# Side-chain swaps in a nanobody against the SDC25 SH3 domain

Target, the SH3 domain of the Saccharomyces cerevisiae guanine nucleotide exchange factor SDC25: QPIDVVECTYQYFTKSQNKLSLRVGDLIYVLTKGSNGWWDGVLIRHSANNNNNSLILDRGWFPPSFTRSILN

Starting nanobody (VHH): QVQLVESGGGSVQAGGSLRLSCAASGTISNIIVMGWFRQAPGKEREGVAALLTQVDRTYYADSVKGRFTVSLDNAKNTVYLQMNSLKPEDTALYYCAAVSIRGGRRTWTKNADYWGQGTQVTVSA

Predicted starting complex, target first:
């Protein structure tokens, strides 16, 4: 069970393969809130092109200050 | 782990409605996406509708938007697909599928972690 669900509020780009690049509106199901301030989670992104209405999933570390909690 | 059992399939005339159910059991607290796929004879399996657990987010294929509604009853751990205004093109084997937060890295959904055995929907003209 995730410990939080957050939504990206500001974009974050990285080339690091163990980190998530975030786009505004991405959702992340949080697994771990790391003691160094980075969180680990599963990103869910809706692919919004006319030919492919799908979800993309990726796992990695991300900066929580670029997100807000939406778990209720 | 997780078992998914679909029900509610059947035959209906065009314009009719059906409601599919998918009961989930087992280690379900780790499930973050539940939804429905379909496969018509001779075609690749396609995503129909998906919802995110614990948040109010749903997604639909363009071909079913406005006609189909996916929903979750958390008390029963059951996902529904309400299918209205059915067309012959909706004829397919419908599968329930689920994605675990503990699954590995992946791009979308043809590779959900858990699948039901499918329920047939047949829409006659």
């Amino acid at each position: 069970q995730p410990i939080d669900v957050v939504e990206c509020t500001y974009q974050y780009f990285t080339k690091s393969q163990n980190k998530l690049s975030l786009r505004v509106g991405d959702l992340i199901y949080v697994l771990t809130k790391g003691s160094n301030g980075w969180w680990d989670g599963v990103l869910i992104r809706h692919s919004a092109n006319n030919n492919n209405n799908s979800l993309i999933l990726d796992r990695g570390w991300f900066p929580p200050s670029f997100t807000r909690s939406i778990l209720n | 782990q997780v078992q998914l059992v679909e029900s509610g399939g059947g035959s209906v005339q065009a314009g009719g409605s059906l409601r599919l159910s998918c009961a989930a059991s087992g280690t379900i607290s780790n499930i973050i996406v539940m939804g429905w796929f379909r496969q018509a004879p001779g075609k690749e399996r396609e995503g129909v509708a998906a919802l995110l657990t614990q948040v109010d987010r749903t997604y639909y294929a363009d071909s079913v938007k406005g006609r189909f509604t996916v929903s979750l009853d958390n008390a029963k751990n059951t996902v529904y697909l309400q299918m209205n205004s059915l067309k012959p093109e909706d004829t397919a084997l419908y599968y329930c599928a689920a994605v675990s937060i503990r699954g590995g890295r992946r791009t979308w959904t043809k590779n959900a972690d858990y699948w039901g055995q499918g329920t047939q929907v047949t829409v006659s003209a």

Numbering runs sequentially along each chain, without an antibody scheme. Residues belong to the binder unless marked as the target's. All structures and binding changes were computed, and none was checked by experiment.

The site lay mostly on the target's strands, where L27, Y29, L31, V42, I44 and L55 offered a largely nonpolar surface. From the binder, I32 in CDR1 rested on target Y29 and V42, L52 in CDR2 on target I44, and I101 in CDR3 on target P2, Y29, L31 and V42. R57 and R105 formed salt bridges with target E7 and D58, respectively, while the backbones of R106 and W108 paired with target L57 and L55.

## Trial 1: V33Y, R106F, K110S

This variant was predicted to bind worse than the starting design. V33 in CDR1 had only grazed target I44 and L55. In CDR3, R106 had shared a backbone hydrogen bond with target L57, and K110 had no stable partner. The variant could not be placed reliably, so its contacts offered no explanation.

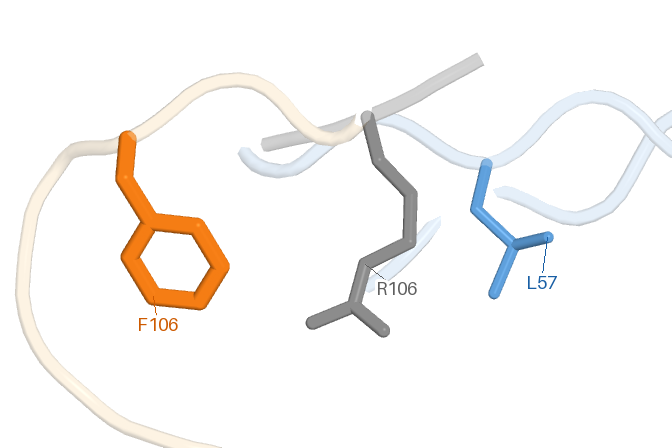
R106F near target L57, with the variant overlaid on the earlier pose; close-ups show old side chains in gray, new ones in orange and target residues in blue. Throughout, dashed lines are the polar contacts of just the one model drawn; the discussion ignores those that don't recur across predictions.

## Trial 2: S29L, L52W, R57T

Predicted binding was again worse than at the start, and the pose was uncertain. S29 in CDR1 had been peripheral, but L52 had lain against target I44, and R57 against target L27 while pairing with target E7. Threonine cannot form that salt bridge, and tryptophan may have been too bulky, though neither effect was isolated.

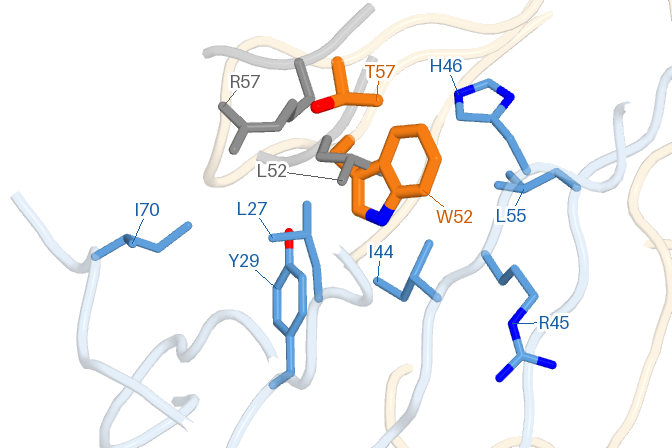
L52W and R57T among target L27, Y29, I44, H46 and L55.

## Trial 3: Y59E, T107V, T109D

These swaps gave far worse predicted binding, with no dependable pose. Y59 in CDR2 had leaned on target H46 and L55, while both CDR3 threonines had brushed target L55. Bringing carboxylates near a leucine could be costly, since they would shed water without gaining a partner. The starting design remained the best so far.

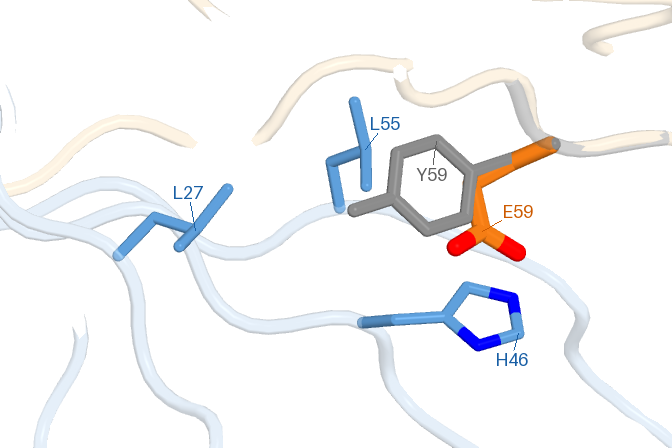
Y59E beside target L27, H46 and L55, with the variant overlaid on the earlier pose.

## Trial 4: V33Y, L52F, Q54L

The variant was predicted to bind far better and became the best design so far. Y33 reached target I44, H46 and L55, which valine had at most skimmed, and hydrogen-bonded to that histidine. F52 kept target I44 and added target L27. Where Q54 in CDR2 had hardly engaged, leucine settled against target P2, V5, Y29 and L71 and made a backbone hydrogen bond with target N72.

The pose shifted, bringing framework F37 onto target L55 and R57 near the like-charged target R68, while N30 lost its hydrogen bond to target Q1. Fuller coverage of the nonpolar surface probably explained the gain, but the credit belonged to the group.

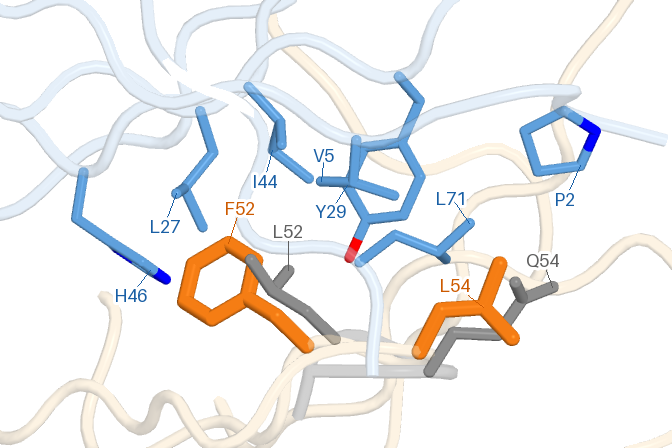
Q54L and L52F among target P2, V5, L27, Y29, I44 and L71.

## Trial 5: F52L, K110G, A112P

Against the trial 4 design, this set was predicted to bind far worse. L52 kept target I44 but gave up target L27, and F37 left target L55. New hydrogen bonds, including one between the backbones of G110 and target L55, apparently did not compensate. Glycine and proline could also have altered the shape of CDR3, so the lost ring was only one suspect.

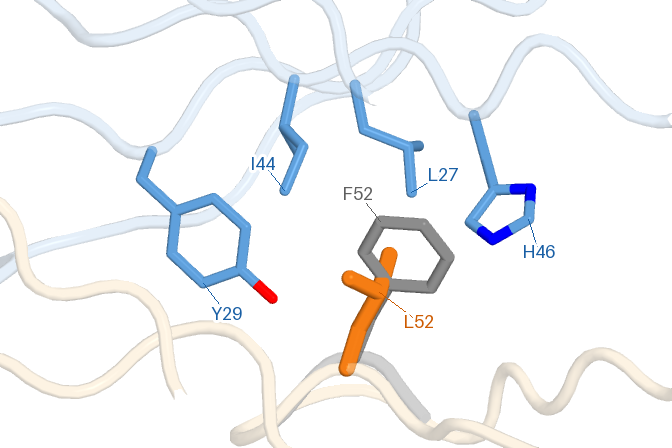
F52L beside target L27, Y29, I44 and H46.

## Trial 6: I32S, I101L

The pair was predicted to bind worse. S32 preserved both the backbone hydrogen bond and the contact with target Y29, although serine offers much less nonpolar surface than isoleucine. L101 stayed on target P2, Y29 and V42 but lost target L31. Either change could have loosened this patch.

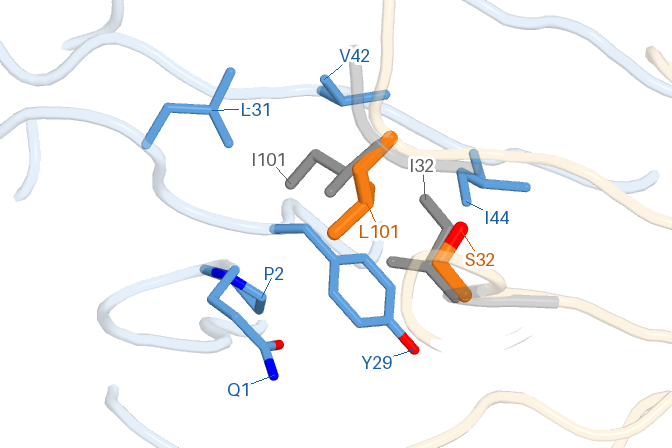
I101L and I32S near target P2, Y29, L31 and V42.

## Trial 7: R106F

On its own, R106F worsened predicted binding. In the best design so far, R106 only skirted target N18 and R59. Phenylalanine lay against target R59, and R57 moved away from target R68. Both changes looked helpful, so the contacts did not account for the loss.

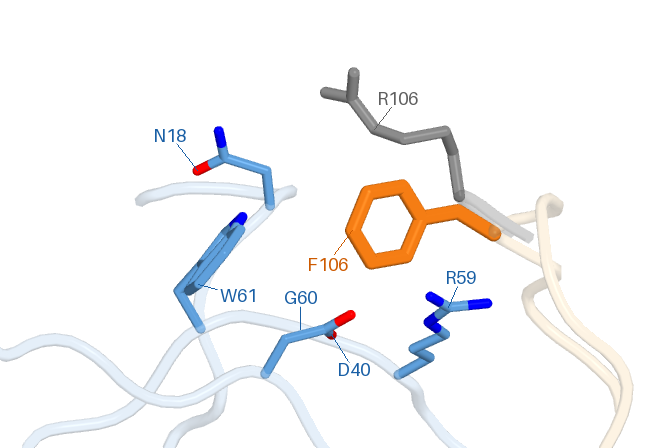
R106F near target N18, D40, R59 and W61.

## Trial 8: I101L

Predicted binding was about the same, and the swap was not kept. Leucine held all of isoleucine's partners, target P2, Y29, L31 and V42, and added target Q1. The two isomers seemed interchangeable here, which pointed to I32S as the likelier liability in trial 6.

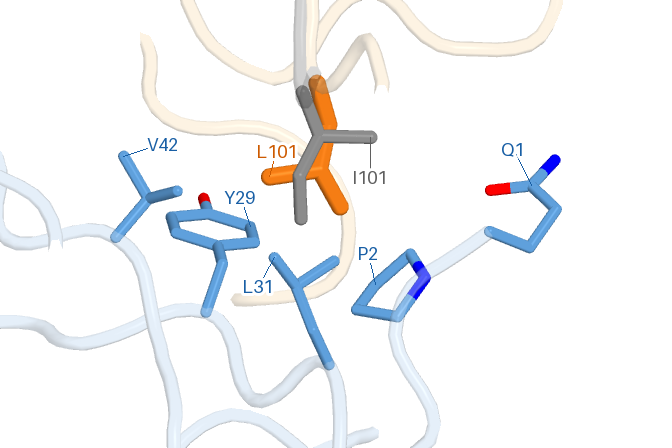
I101L among target Q1, P2, Y29, L31 and V42.

## Trial 9: Y33Q, R102D, W108F

This combination was predicted to bind far worse, and no trustworthy pose emerged. It removed the tyrosine ring from target I44, H46 and L55, and shrank W108, which had covered target V42, L57 and D58. It also reversed the charge of R102, which had made a backbone hydrogen bond with target R59. The individual costs could not be separated.

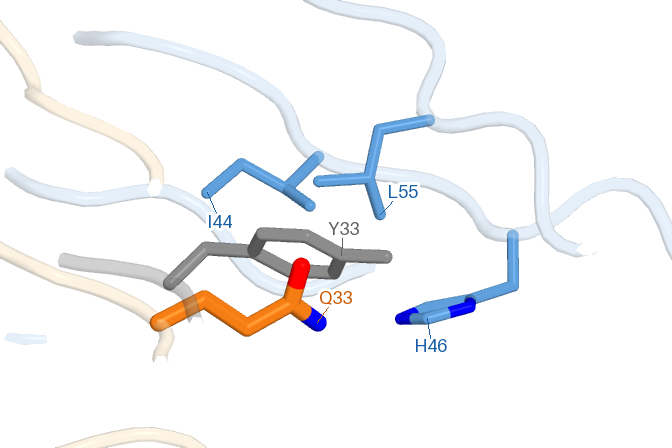
Y33Q beside target I44, H46 and L55.

## Trial 10: I101L, R105G

The two swaps left predicted binding essentially unchanged and were not carried forward. L101 reproduced isoleucine's contacts, and G105 had no lasting partner. R105 had already lost its starting salt bridge and merely brushed target R59, which probably made it dispensable in this pose.

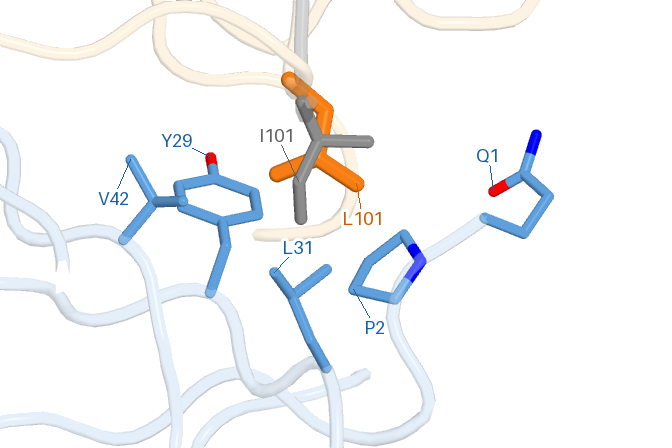
I101L with target Q1, P2, Y29, L31 and V42 around it.

## Trial 11: Y33Q, W108F

Even with R102 retained, the prediction was for far worse binding. Q33 only grazed target I44 and L55 and lost the hydrogen bond to target H46. F108 kept target D58 but let go of target V42 and L57, and F37 again left target L55. Glutamine can form hydrogen bonds but lacks tyrosine's broad, flat face, a plausible cause that remained entangled with W108F.

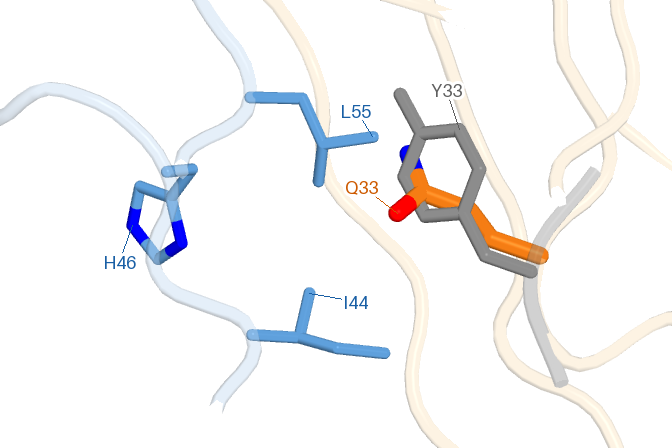
Y33Q next to target I44, H46 and L55.

## Trial 12: G104T

This CDR3 swap made no appreciable difference to predicted binding. Threonine, like glycine, scarcely met target R59, and I101 slipped off target Y29. The position seemed to accept a small side chain without using it, and the trial 4 design stayed in place.

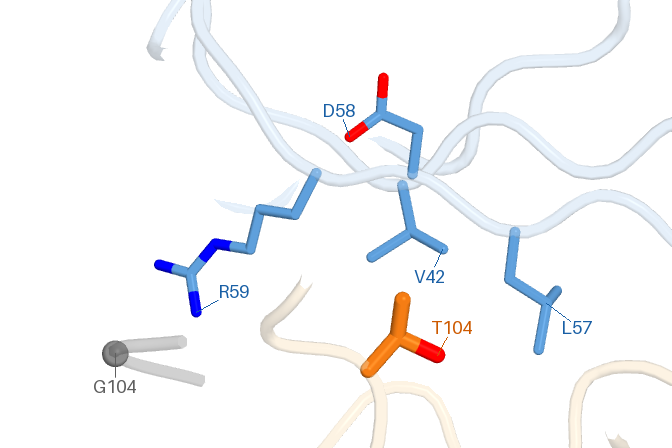
G104T near target V42, L57, D58 and R59, with the old binder overlaid on the new pose.

## Trial 13: G104T, W108V

Together these were predicted to bind better, giving a new best design so far. T104 had no stable contact, and V108 kept only target D58 of tryptophan's partners. Elsewhere, I32 gained target V42 and I44, and R105 came to rest on target D58.

Since G104T alone had been neutral, W108V was the likely driver, at least alongside T104. Removing bulk may have let neighboring residues seat more closely. The result also made Y33Q the stronger suspect in trial 11.

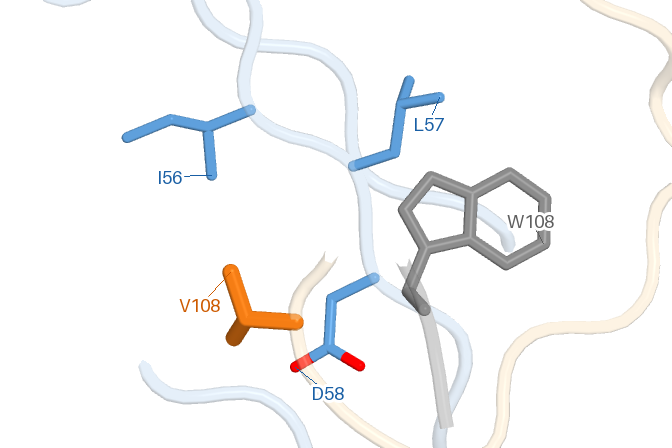
W108V beside target I56, L57 and D58, with the old binder overlaid on the new pose.

## Trial 14: Y33T, F52L

Compared with the trial 13 design, the variant was predicted to bind far worse. T33 retained target L55 but lost target I44 and H46, along with the hydrogen bond, and L52 no longer reached target L27. The pose shifted, and framework F37 and E46 lost their respective contacts with target L55 and N53. The smaller side chains apparently could not span the surface the rings had covered.

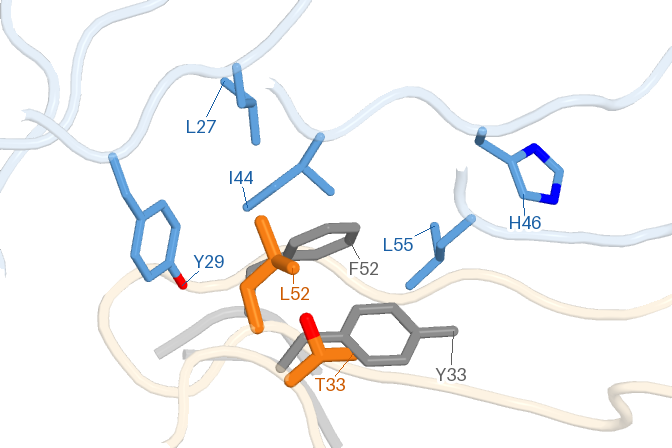
F52L and Y33T among target L27, Y29, I44, H46 and L55.

## Trial 15: V99I, R102D, K110G

Worse binding was predicted for these CDR3 swaps. I99 added target I44 to valine's contact with target L57, D102 lost arginine's faint touch on target Q1 and L31, and G110 stayed marginal. Meanwhile I32 left target V42, R105 left target D58, and E46 lost its hydrogen bond to target N53. Those indirect losses may have outweighed the local gain.

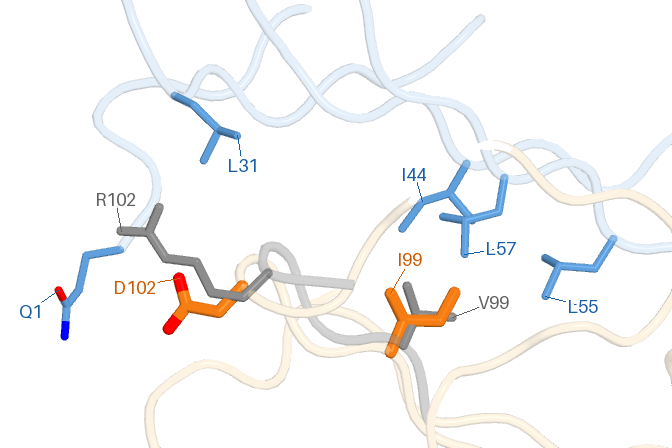
V99I and R102D near target Q1, L31, I44, L55 and L57.

## Trial 16: I101W

Tryptophan at 101 was predicted to bind better, and this became the best design so far. It kept target P2 and L31, gained target Q1 and released target Y29, which L54 picked up. Leucine had also reached target Q1 in trial 8 without benefit, so the advantage more likely came from the broad indole ring or the repacking around it.

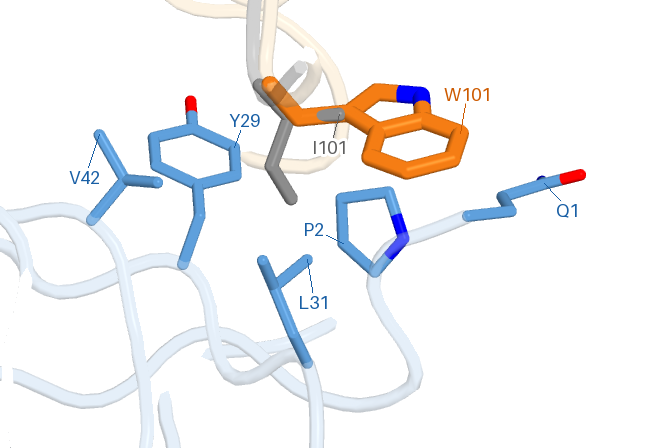
I101W among target Q1, P2, Y29, L31 and V42.

## Trial 17: A112N

The single swap was predicted to bind far worse. A112 in CDR3 had only lightly touched target L55 and L57, and asparagine found no stable partner. The pose shifted, separating I32 from target V42 and E46 from target N53, despite some new packing elsewhere. A larger polar side chain may have disturbed how the loop sat.

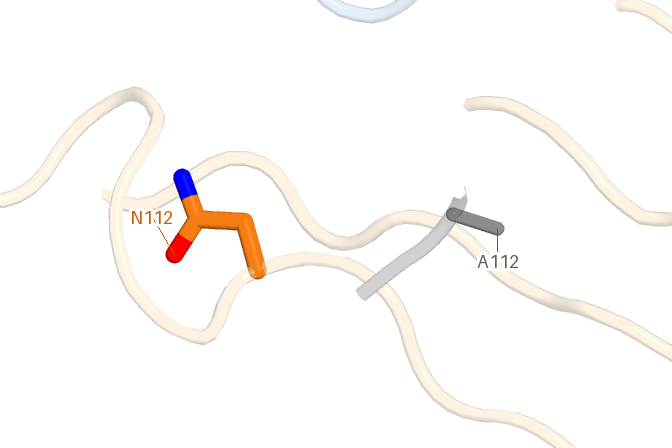
A112N, with the old binder overlaid on the new pose and no target residue close enough to draw.

## What this target wants from a binder

The best design overall came from trial 16 and carried V33Y, L52F, Q54L, I101W, G104T and W108V. It had a confidently modelled interface and was predicted to bind far better than the start.

Final sequence: QVQLVESGGGSVQAGGSLRLSCAASGTISNIIYMGWFRQAPGKEREGVAALFTLVDRTYYADSVKGRFTVSLDNAKNTVYLQMNSLKPEDTALYYCAAVSWRGTRRTVTKNADYWGQGTQVTVSA

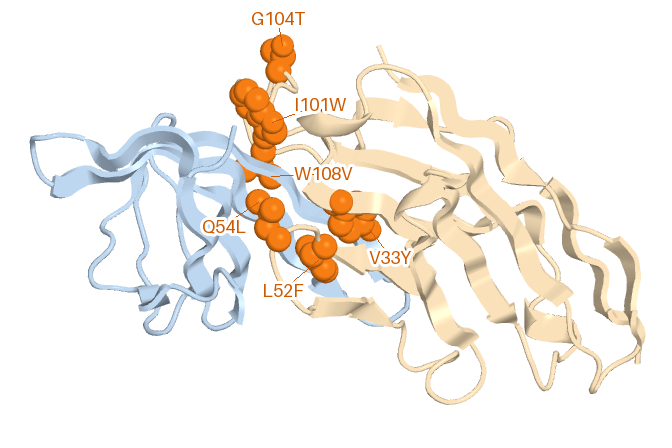
The final complex, with the target in pale blue, the binder in pale orange and side chains that differ from the start as orange spheres.

The predictions favored broad nonpolar coverage of the target's strands. Y33 covered target I44, H46 and L55 and hydrogen-bonded to the histidine, F52 bridged target L27 and I44, and L54 lay on target V5 and Y29. Their support came from grouped swaps, and Y33 had not rescued trial 1. Nearby, the models favored keeping hydrophobic I32 over target Y29, V42 and I44.

In CDR3, they favored tryptophan at 101 against the target's N-terminus and L31, but compact valine at 108, tested with T104. Polar contacts completed the interface, notably R57 with target E7, framework E46 with target N53, and the T109 backbone with target L57.

The clearest swaps to avoid were R106F and A112N, each predicted to weaken binding on its own despite little original contact. Sets that removed the ring at 33 or 52, or introduced acidic residues, also fared worse. Added contacts did not guarantee better predicted binding, and the favored designs combined aromatic coverage with a CDR3 that appeared to let the rest of the interface sit close.